Researcher: A lone tyrosine sits among the aliphatic and charged side chains of a helical site on our target, large ribosomal subunit protein uL29 from Caldivirga.

The target sequence is: MSREDRLRLLSDLRSELIKLETQRGRGVVDNPGRMRYVKRLIARILTIEHDDELRELAGRINELRSKGLTYDKVSMQLGIKKSMVKRILKTVKAKAEGGSSKPAQ

The starting minibinder, 91 residues long, is: SLEEEVKSIVKRAKEVFDRIDSEIGFTDPREAEFLRGLLKDAEEGDAPPSILIVLRYVVNQLLKYLEEQGIDDKEIINKLKELREEVERLS

Backbone model:
Amino acid sequence: MSREDRLRLLSDLRSELIKLETQRGRGVVDNPGRMRYVKRLIARILTIEHDDELRELAGRINELRSKGLTYDKVSMQLGIKKSMVKRILKTVKAKAEGGSSKPAQ
Amino acid sequence: SLEEEVKSIVKRAKEVFDRIDSEIGFTDPREAEFLRGLLKDAEEGDAPPSILIVLRYVVNQLLKYLEEQGIDDKEIINKLKELREEVERLS
């Protein structure tokens, strides 16, 4: 799936949410369930984008490790705490094995 | 009513998705799960304009996937094209 298409979907849904927020702010009676639904869709897309970012970082971490860099050097080169480097690898490995995803906060 | 028409399109889009999944399969299970989740949320939702945005995305992604895989199942492709036309009319 194209990341561009997913970002376009996100943009369209954000525009829809703004319309719903404007209607509520003007005292137009609106269904709160509609806003909740749109927010849930946006959250689902952001979860996928975060997962892709983690997978990209894990790939970069693994590449540096294969070149012989220690976790300390990987941490310094990527500008990420060492504990976060290890957490990224653990999280991506768990997602690859279990198929479950944990929403980022 | 618009709500009934949109829910009918969601149901048929889910049927086509499930048929593609069972007869052809998806090469990327994360993508398949994302599309399935969008359709499940649309089935439960009651916001027709937002559901139509989702339906346009899903139907177009399914058509794109079939094209990329070189699948020439006329029945599935025609059903997707019909759904796309219905979504466009209601949008």

Modeller: That tyrosine is target Y37. All structures and binding outcomes here are computed predictions, with no experimental measurements behind them. Every mutation is in the binder, and each trial builds on the current lead, initially the starting design.

Researcher: The first trial makes R to D at position 30 and Y to I at position 57. In helix 2, R30 forms a salt bridge with target D52 and rests against the like-charged R55. In helix 3, Y57 touches target M1, D5 and L9. For binding, is this an improvement or a regression?

Modeller: A large predicted regression, with no reliable placement of the binder. Aspartate may repel target D52, and isoleucine lacks the ring's broad surface, but their effects cannot be separated.

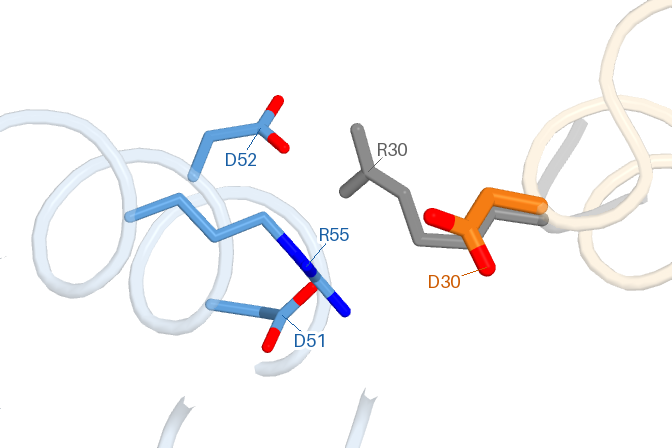
R to D at position 30, overlaid on the earlier pose near target D51, D52 and R55, with old side chain gray, new orange and target blue. Each close-up shows one of several predicted models, with close polar atoms joined by dashes; the text counts only contacts that most of the models share.

Researcher: Next come F to Y at position 34, Y to W at 57 and Q to E at 61. F34 lies against target M1, R6, R44, I45 and I48, Y57 covers the patch around target L9, and Q61 hydrogen-bonds to target D5. Should I expect a boost?

Modeller: No, expect a steep decline, with no settled binding position. Both rings grow and may not fit, while glutamate could repel target D5.

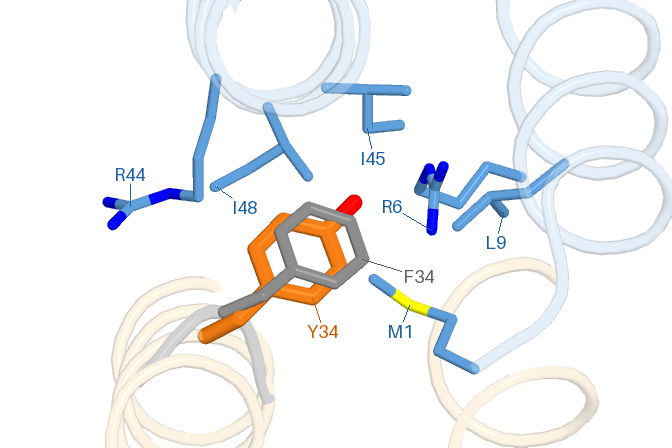
F to Y at position 34, with target R6, R44, I45 and I48.

Researcher: Is E to I at position 31 with Y to E at 57 an upgrade? Both original residues touch target M1, and Y57 also meets target D5 and L9.

Modeller: No, it's a major predicted downgrade, and the complex is uncertain. Putting a carboxylate beside the target's acidic D5 and hydrophobic L9 is plausibly costly.

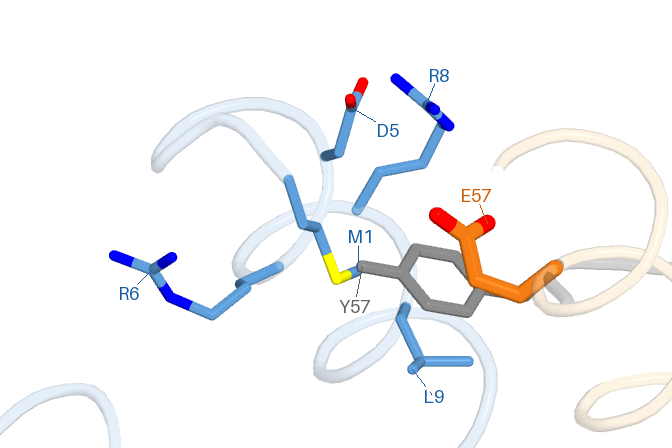
Y to E at position 57, with target D5, R6 and L9.

Researcher: Take D to Q at position 46 and Y to Q at 57. Loop residue D46 hydrogen-bonds to target N31 and has a backbone hydrogen bond with R34; Y57 lies on target M1, D5 and L9. Does this strengthen, weaken or preserve binding?

Modeller: Weakens it greatly, by this estimate. No trustworthy arrangement emerges, though flexible, polar glutamine seems a poor substitute for a packed ring.

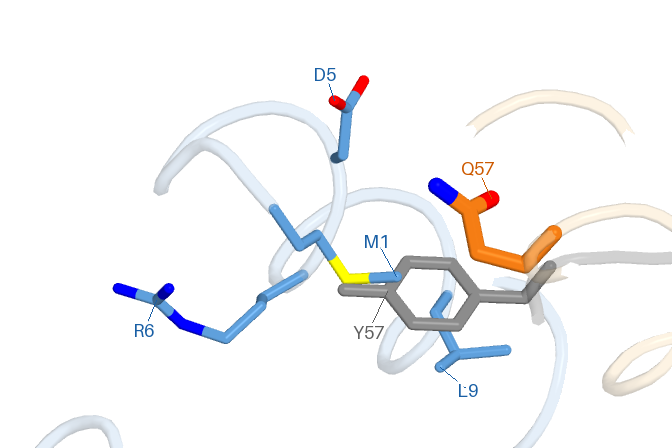
Y to Q at position 57, with target M1, D5, R6 and L9.

Researcher: Now F to M at position 34, D to P at 41 and D to G at 46. F34 occupies the patch around target I45, and D46 bonds to target N31 and R34. D41 touches target Y37, R40 and L41 and pairs with R44. Improvement or regression?

Modeller: A predicted regression. M34 keeps only target M1, R6 and I48, P41 keeps only target L41, and G46 grazes target R34. Binder A42 loses its backbone hydrogen bond to target Y37. New packing by binder L38 and Q61 apparently cannot compensate, and proline may also strain helix 2.

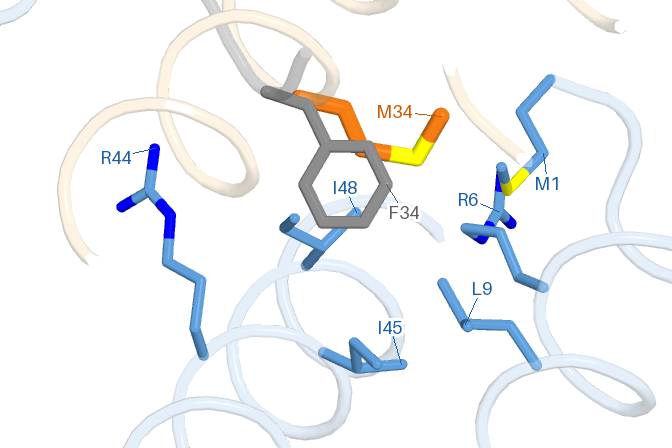
F to M at position 34, with target M1, R6, I45 and I48.

Researcher: Should I expect a boost from R to Y at position 30, A to V at 47 and Y to M at 57? R30 pairs with target D52, A47 touches target R34, and Y57 covers target M1, D5 and L9.

Modeller: No, expect a sharp decline, without a dependable docking position. Tyrosine cannot form the salt bridge, and methionine, though hydrophobic, may lack the shape needed at 57.

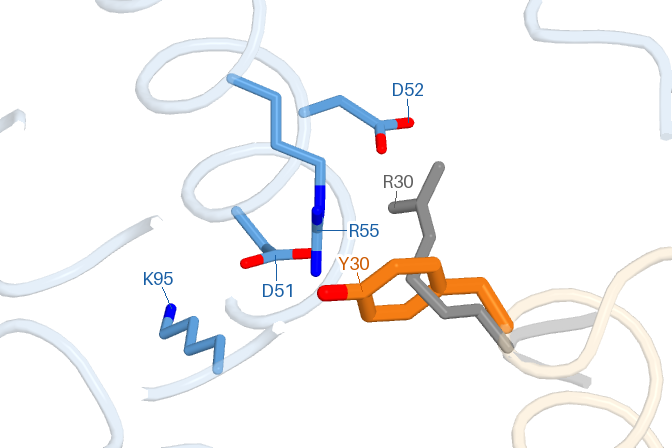
R to Y at position 30, overlaid on the earlier pose near target D51, D52 and R55.

Researcher: Consider R to H at position 30, E to D at 31 and Y to R at 57. The originals' partners include target D52, M1 and L9, respectively. Is that an upgrade?

Modeller: No, it's a large computed downgrade. Arginine at 57 could in principle pair with target D5, but no convincing complex supports that. The shorter side chains at 30 and 31 may also fall short of their partners.

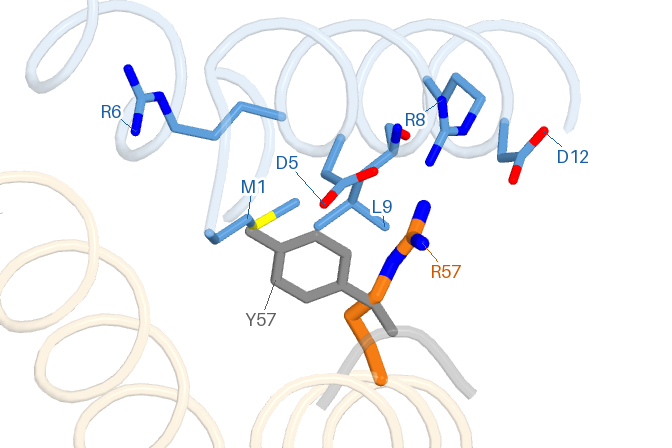
Y to R at position 57, with target D5, R6, L9 and D12.

Researcher: What is your estimate for E to I at position 31 and G to D at 37? E31 rests on target M1, and G37 just brushes target R44.

Modeller: They weaken binding, by this estimate. I31 hardly reaches target M1. Binder D37 and D41 now lie against target R44, while binder F34 loses it. The new aspartate may draw that arginine away from the ring, though either mutation could be responsible.

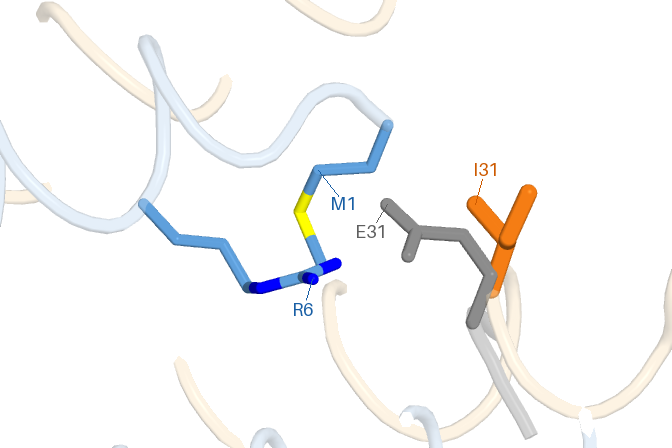
E to I at position 31, with target M1 and R6.

Researcher: Next are D to A at position 46 and S to A at 50. D46 bonds to target N31 and R34, and S50 sits against target Y37. Improvement or regression?

Modeller: A predicted improvement, and both mutations enter the current lead. A46 keeps the backbone bond to target R34, and A50 stays on target Y37. Binder E31 gains a salt bridge with target R6, although F34 loses target R44 and A42 its bond to target Y37. Alanine may suit the helix and the neighbouring ring better than serine, but neither mutation is tested alone.

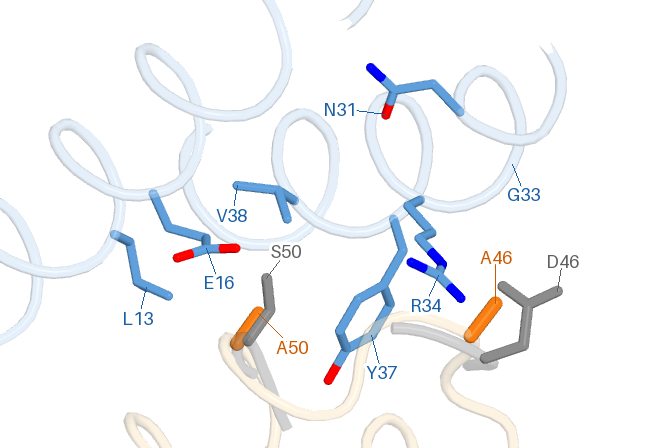
S to A at position 50 and D to A at 46, with target N31, R34 and Y37.

Researcher: Should I expect a boost from R to D at position 30, F to W at 34 and V to M at 54? In the current lead, R30 touches target R55, F34 target I45 and I48, and V54 target L41.

Modeller: No, expect a decline. The binder shifts: D30 meets target K102, W34 meets target R44, T47 and P103, and M54 meets target L41 and R44. The salt bridge to target R6 disappears. Perhaps the bulkier side chains cannot fit the earlier arrangement.

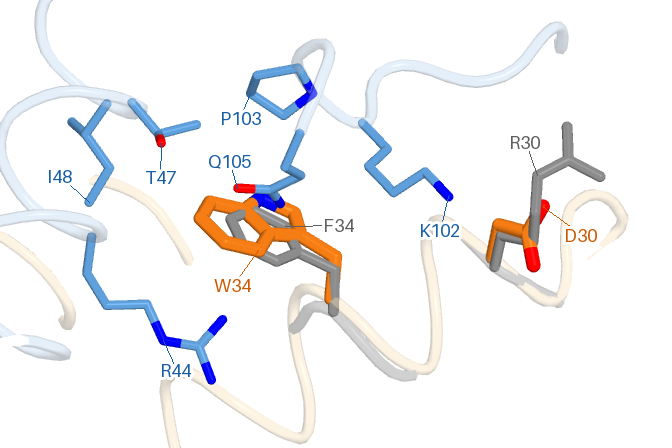
F to W at position 34 and R to D at 30, with the old binder overlaid on the new pose near target R44, T47, K102 and P103.

Researcher: Are S to N at position 8, D to N at 73 and E to K at 85 an upgrade? None of the originals contacts the target consistently.

Modeller: No, it's a sideways move in predicted binding, and none is kept. The replacements make no lasting contact either, which probably explains it.

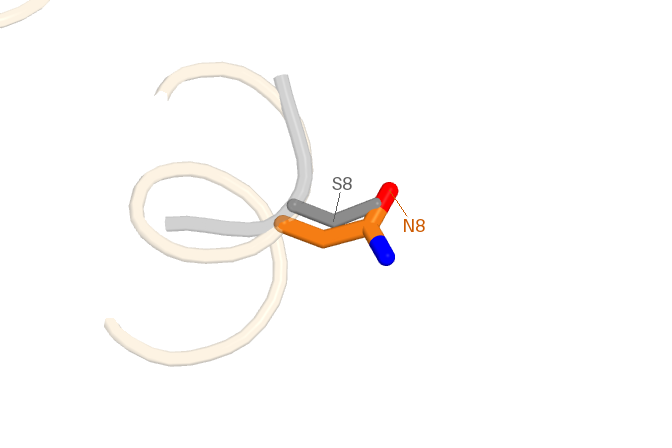
S to N at position 8, with no target residue close enough to draw.

Researcher: Now R to E at position 30, G to D at 45 and A to L at 50. R30 touches target R55, while G45 skims target Y37 and A50 rests on it. Stronger, weaker or preserved?

Modeller: Much weaker, by this estimate. E30 loses steady contact, and D45 only grazes target N31. L50 reaches target Y37 and V38, and helix 2 gains some packing, but binder I51 loses target Y37 and binder I53 loses target L13. Leucine may be wedging helix 3 away.

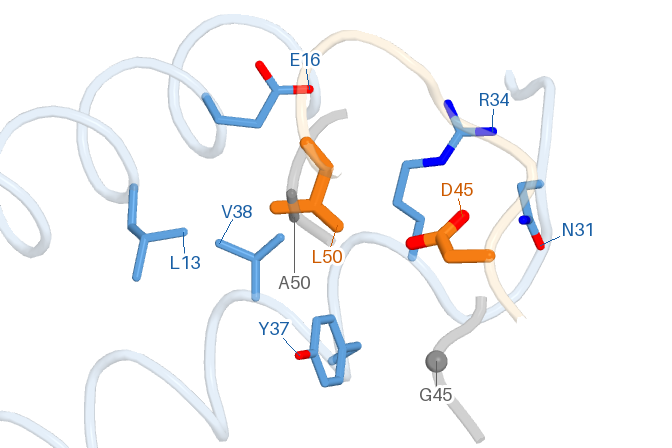
A to L at position 50 and G to D at 45, with target L13, N31, Y37 and V38.

Researcher: Is A to R at position 50 with Y to I at 57 an improvement or a regression? A50 touches target Y37, and Y57 now touches target D5, R6 and L9.

Modeller: A severe predicted regression, leaving the binder's placement unresolved. Arginine may crowd a tight spot while isoleucine gives up the ring's packing.

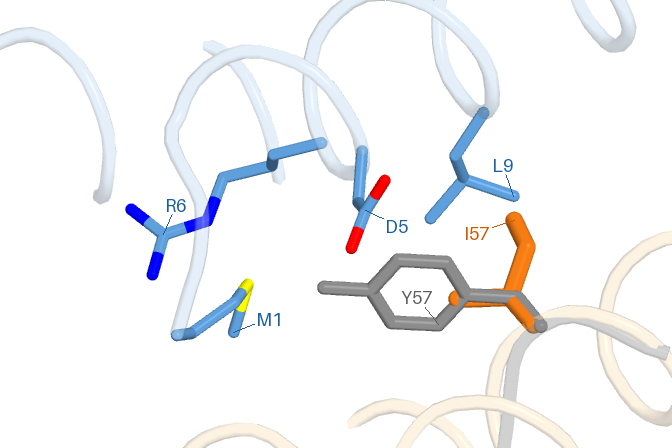
Y to I at position 57, overlaid on the earlier pose near target D5, R6 and L9.

Researcher: Should I expect a boost from L to V at position 38, A to S at 47 and E to K at 85? L38 lightly brushes target L9 and L41, A47 touches target R34 and Y37, and E85 has no regular target partner.

Modeller: Yes, a boost is predicted, and all three carry forward. V38 settles against target L41, and S47 keeps target R34. Binder A46 gains packing with target G33 and R34, and F34 regains target R44. A better-seated loop and helix may explain it; K85 still makes no steady contact and seems the least likely cause.

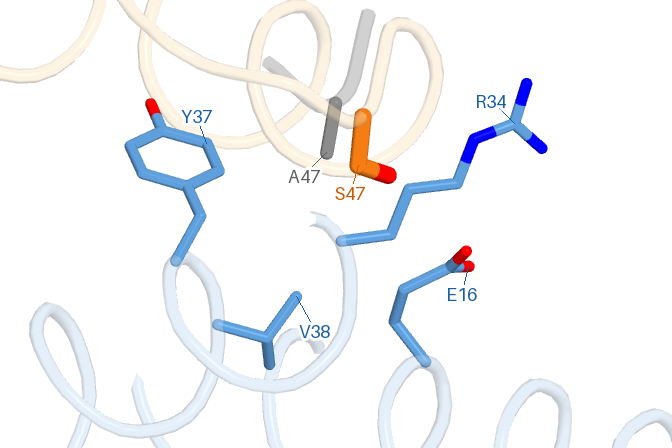
A to S at position 47, with target E16, R34, Y37 and V38.

Researcher: Take V to E at position 38, G to W at 45 and A to W at 46. V38 touches target L41, G45 skims target Y37, and A46 lies against target G33 and R34. An upgrade?

Modeller: No, it's a large predicted downgrade, with no clear way to dock. Two tryptophans probably overfill the loop, and glutamate would put charge against a leucine.

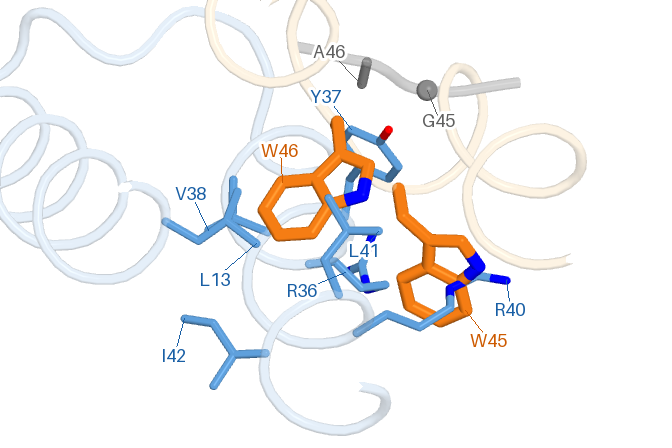
A to W at position 46 and G to W at 45, overlaid on the earlier pose near target Y37, V38 and L41.

Researcher: What is your estimate for E to A at position 33, L to Q at 35 and V to L at 38? Only V38 has a steady partner, target L41.

Modeller: They strengthen binding, by this estimate, and this becomes the current lead. A33 and Q35 make no steady contact, and the restored L38 only grazes target L9, L41 and R44. The contacts don't explain the gain, which also cautions against crediting valine for the earlier one.

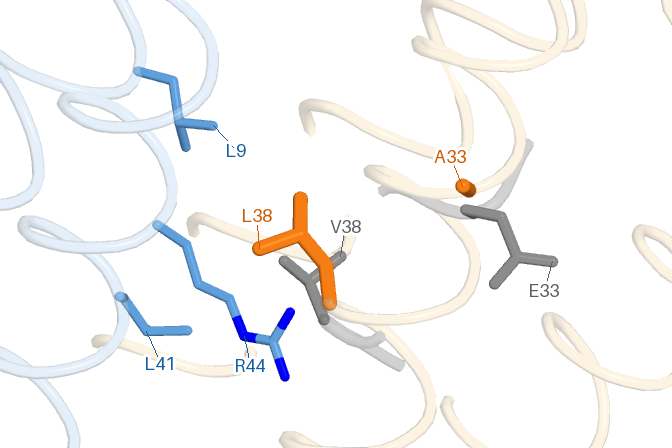
V to L at position 38 and E to A at 33, with target L9, L41 and R44.

Researcher: Next, E to L at position 31, A to L at 42 and A to I at 50. E31 pairs with target R6, while A42 brushes target Y37 and A50 sits against it. Improvement or regression?

Modeller: A large predicted regression, and no reliable complex emerges. Leucine cannot keep the salt bridge, and extra bulk around target Y37 may prevent close approach.

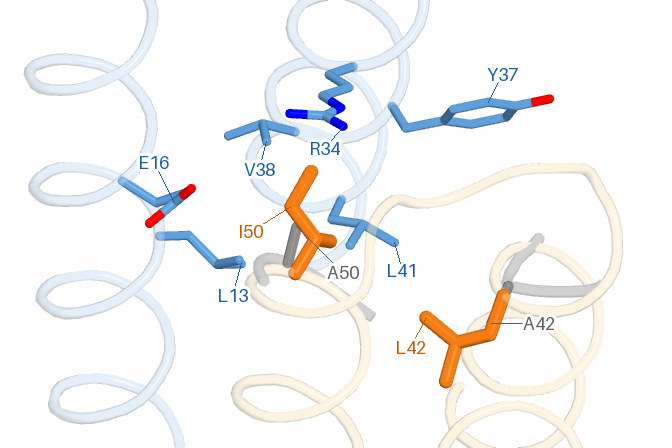
A to I at position 50 and A to L at 42, with target Y37, V38 and L41.

Researcher: Consider R to K at position 30, F to L at 34 and Q to A at 61. R30 now pairs with target D52 and hydrogen-bonds to the backbone of target I48. F34 touches target R6, L9, R44, I45 and I48, and Q61 hydrogen-bonds to target D5. Should I expect a boost?

Modeller: No, expect a decline. The binder shifts, and K30 makes neither bond while staying near positive target R55. L34 misses target L9 and I45, A61 touches target M1 instead of D5, and Y57 loses target R6. Preserving charge or hydrophobicity may not suffice without the original shapes.

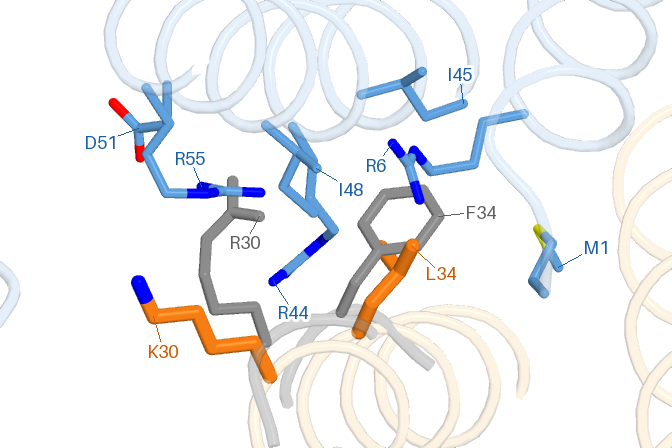
F to L at position 34 and R to K at 30, with target R6, I45, I48 and R55.

Researcher: Is F to W at position 34 with R to Y at 56 an upgrade? F34 fills that same patch around target I45, and R56 forms a salt bridge with target D12.

Modeller: No, it's a major predicted downgrade, with the binder's position in doubt. Tryptophan may again be too large, and tyrosine cannot replace the charge pair.

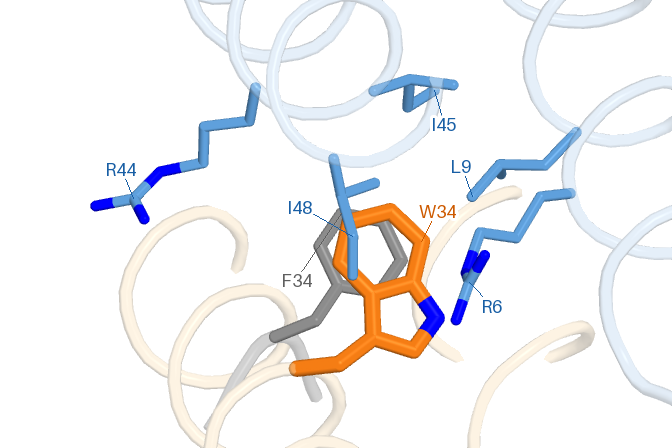
F to W at position 34, overlaid on the earlier pose near target L9, R44, I45 and I48.

Researcher: Which design is best overall?

Modeller: The current lead, from the sixteenth trial: SLEEEVKSIVKRAKEVFDRIDSEIGFTDPREAAFQRGLLKDAEEGASPPAILIVLRYVVNQLLKYLEEQGIDDKEIINKLKELRKEVERLS

It carries E to A at position 33, L to Q at 35, D to A at 46, A to S at 47, S to A at 50 and E to K at 85. Its predicted binding is far better than the starting design's, and its interface is modelled with confidence.

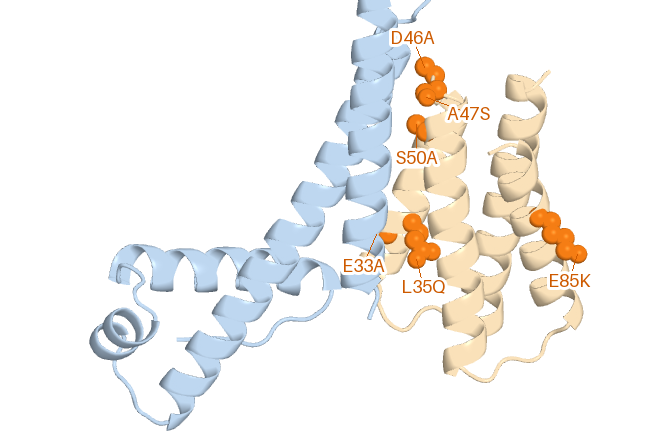
The whole final complex, target pale blue and binder pale orange, with side chains that differ from the start as orange spheres.

Researcher: So what does this target want from a binder?

Modeller: The mutations come in groups, so individual roles are inferred. The predictions favor two aromatic anchors: phenylalanine at 34 against target R6, L9, R44, I45 and I48, and tyrosine at 57 against target D5, R6 and L9. Every variant replacing either fares worse, even with another aromatic.

They also favor small residues at 46, 47 and 50, near target G33, R34 and Y37. Hydrophobic binder I51, I53 and V54 cover target Y37, L13 and L41, respectively. Around these sit complementary polar groups: binder R30 with target D52, E31 with target R6, D41 with target R40 and R44, R56 with target D12, and Q61 and K64 with target D5.

The predictions disfavor combinations that replace the arginine at 30, put proline in helix 2, strip away those polar pairings, or add bulk to the loop and position 50 beside the target's tyrosine.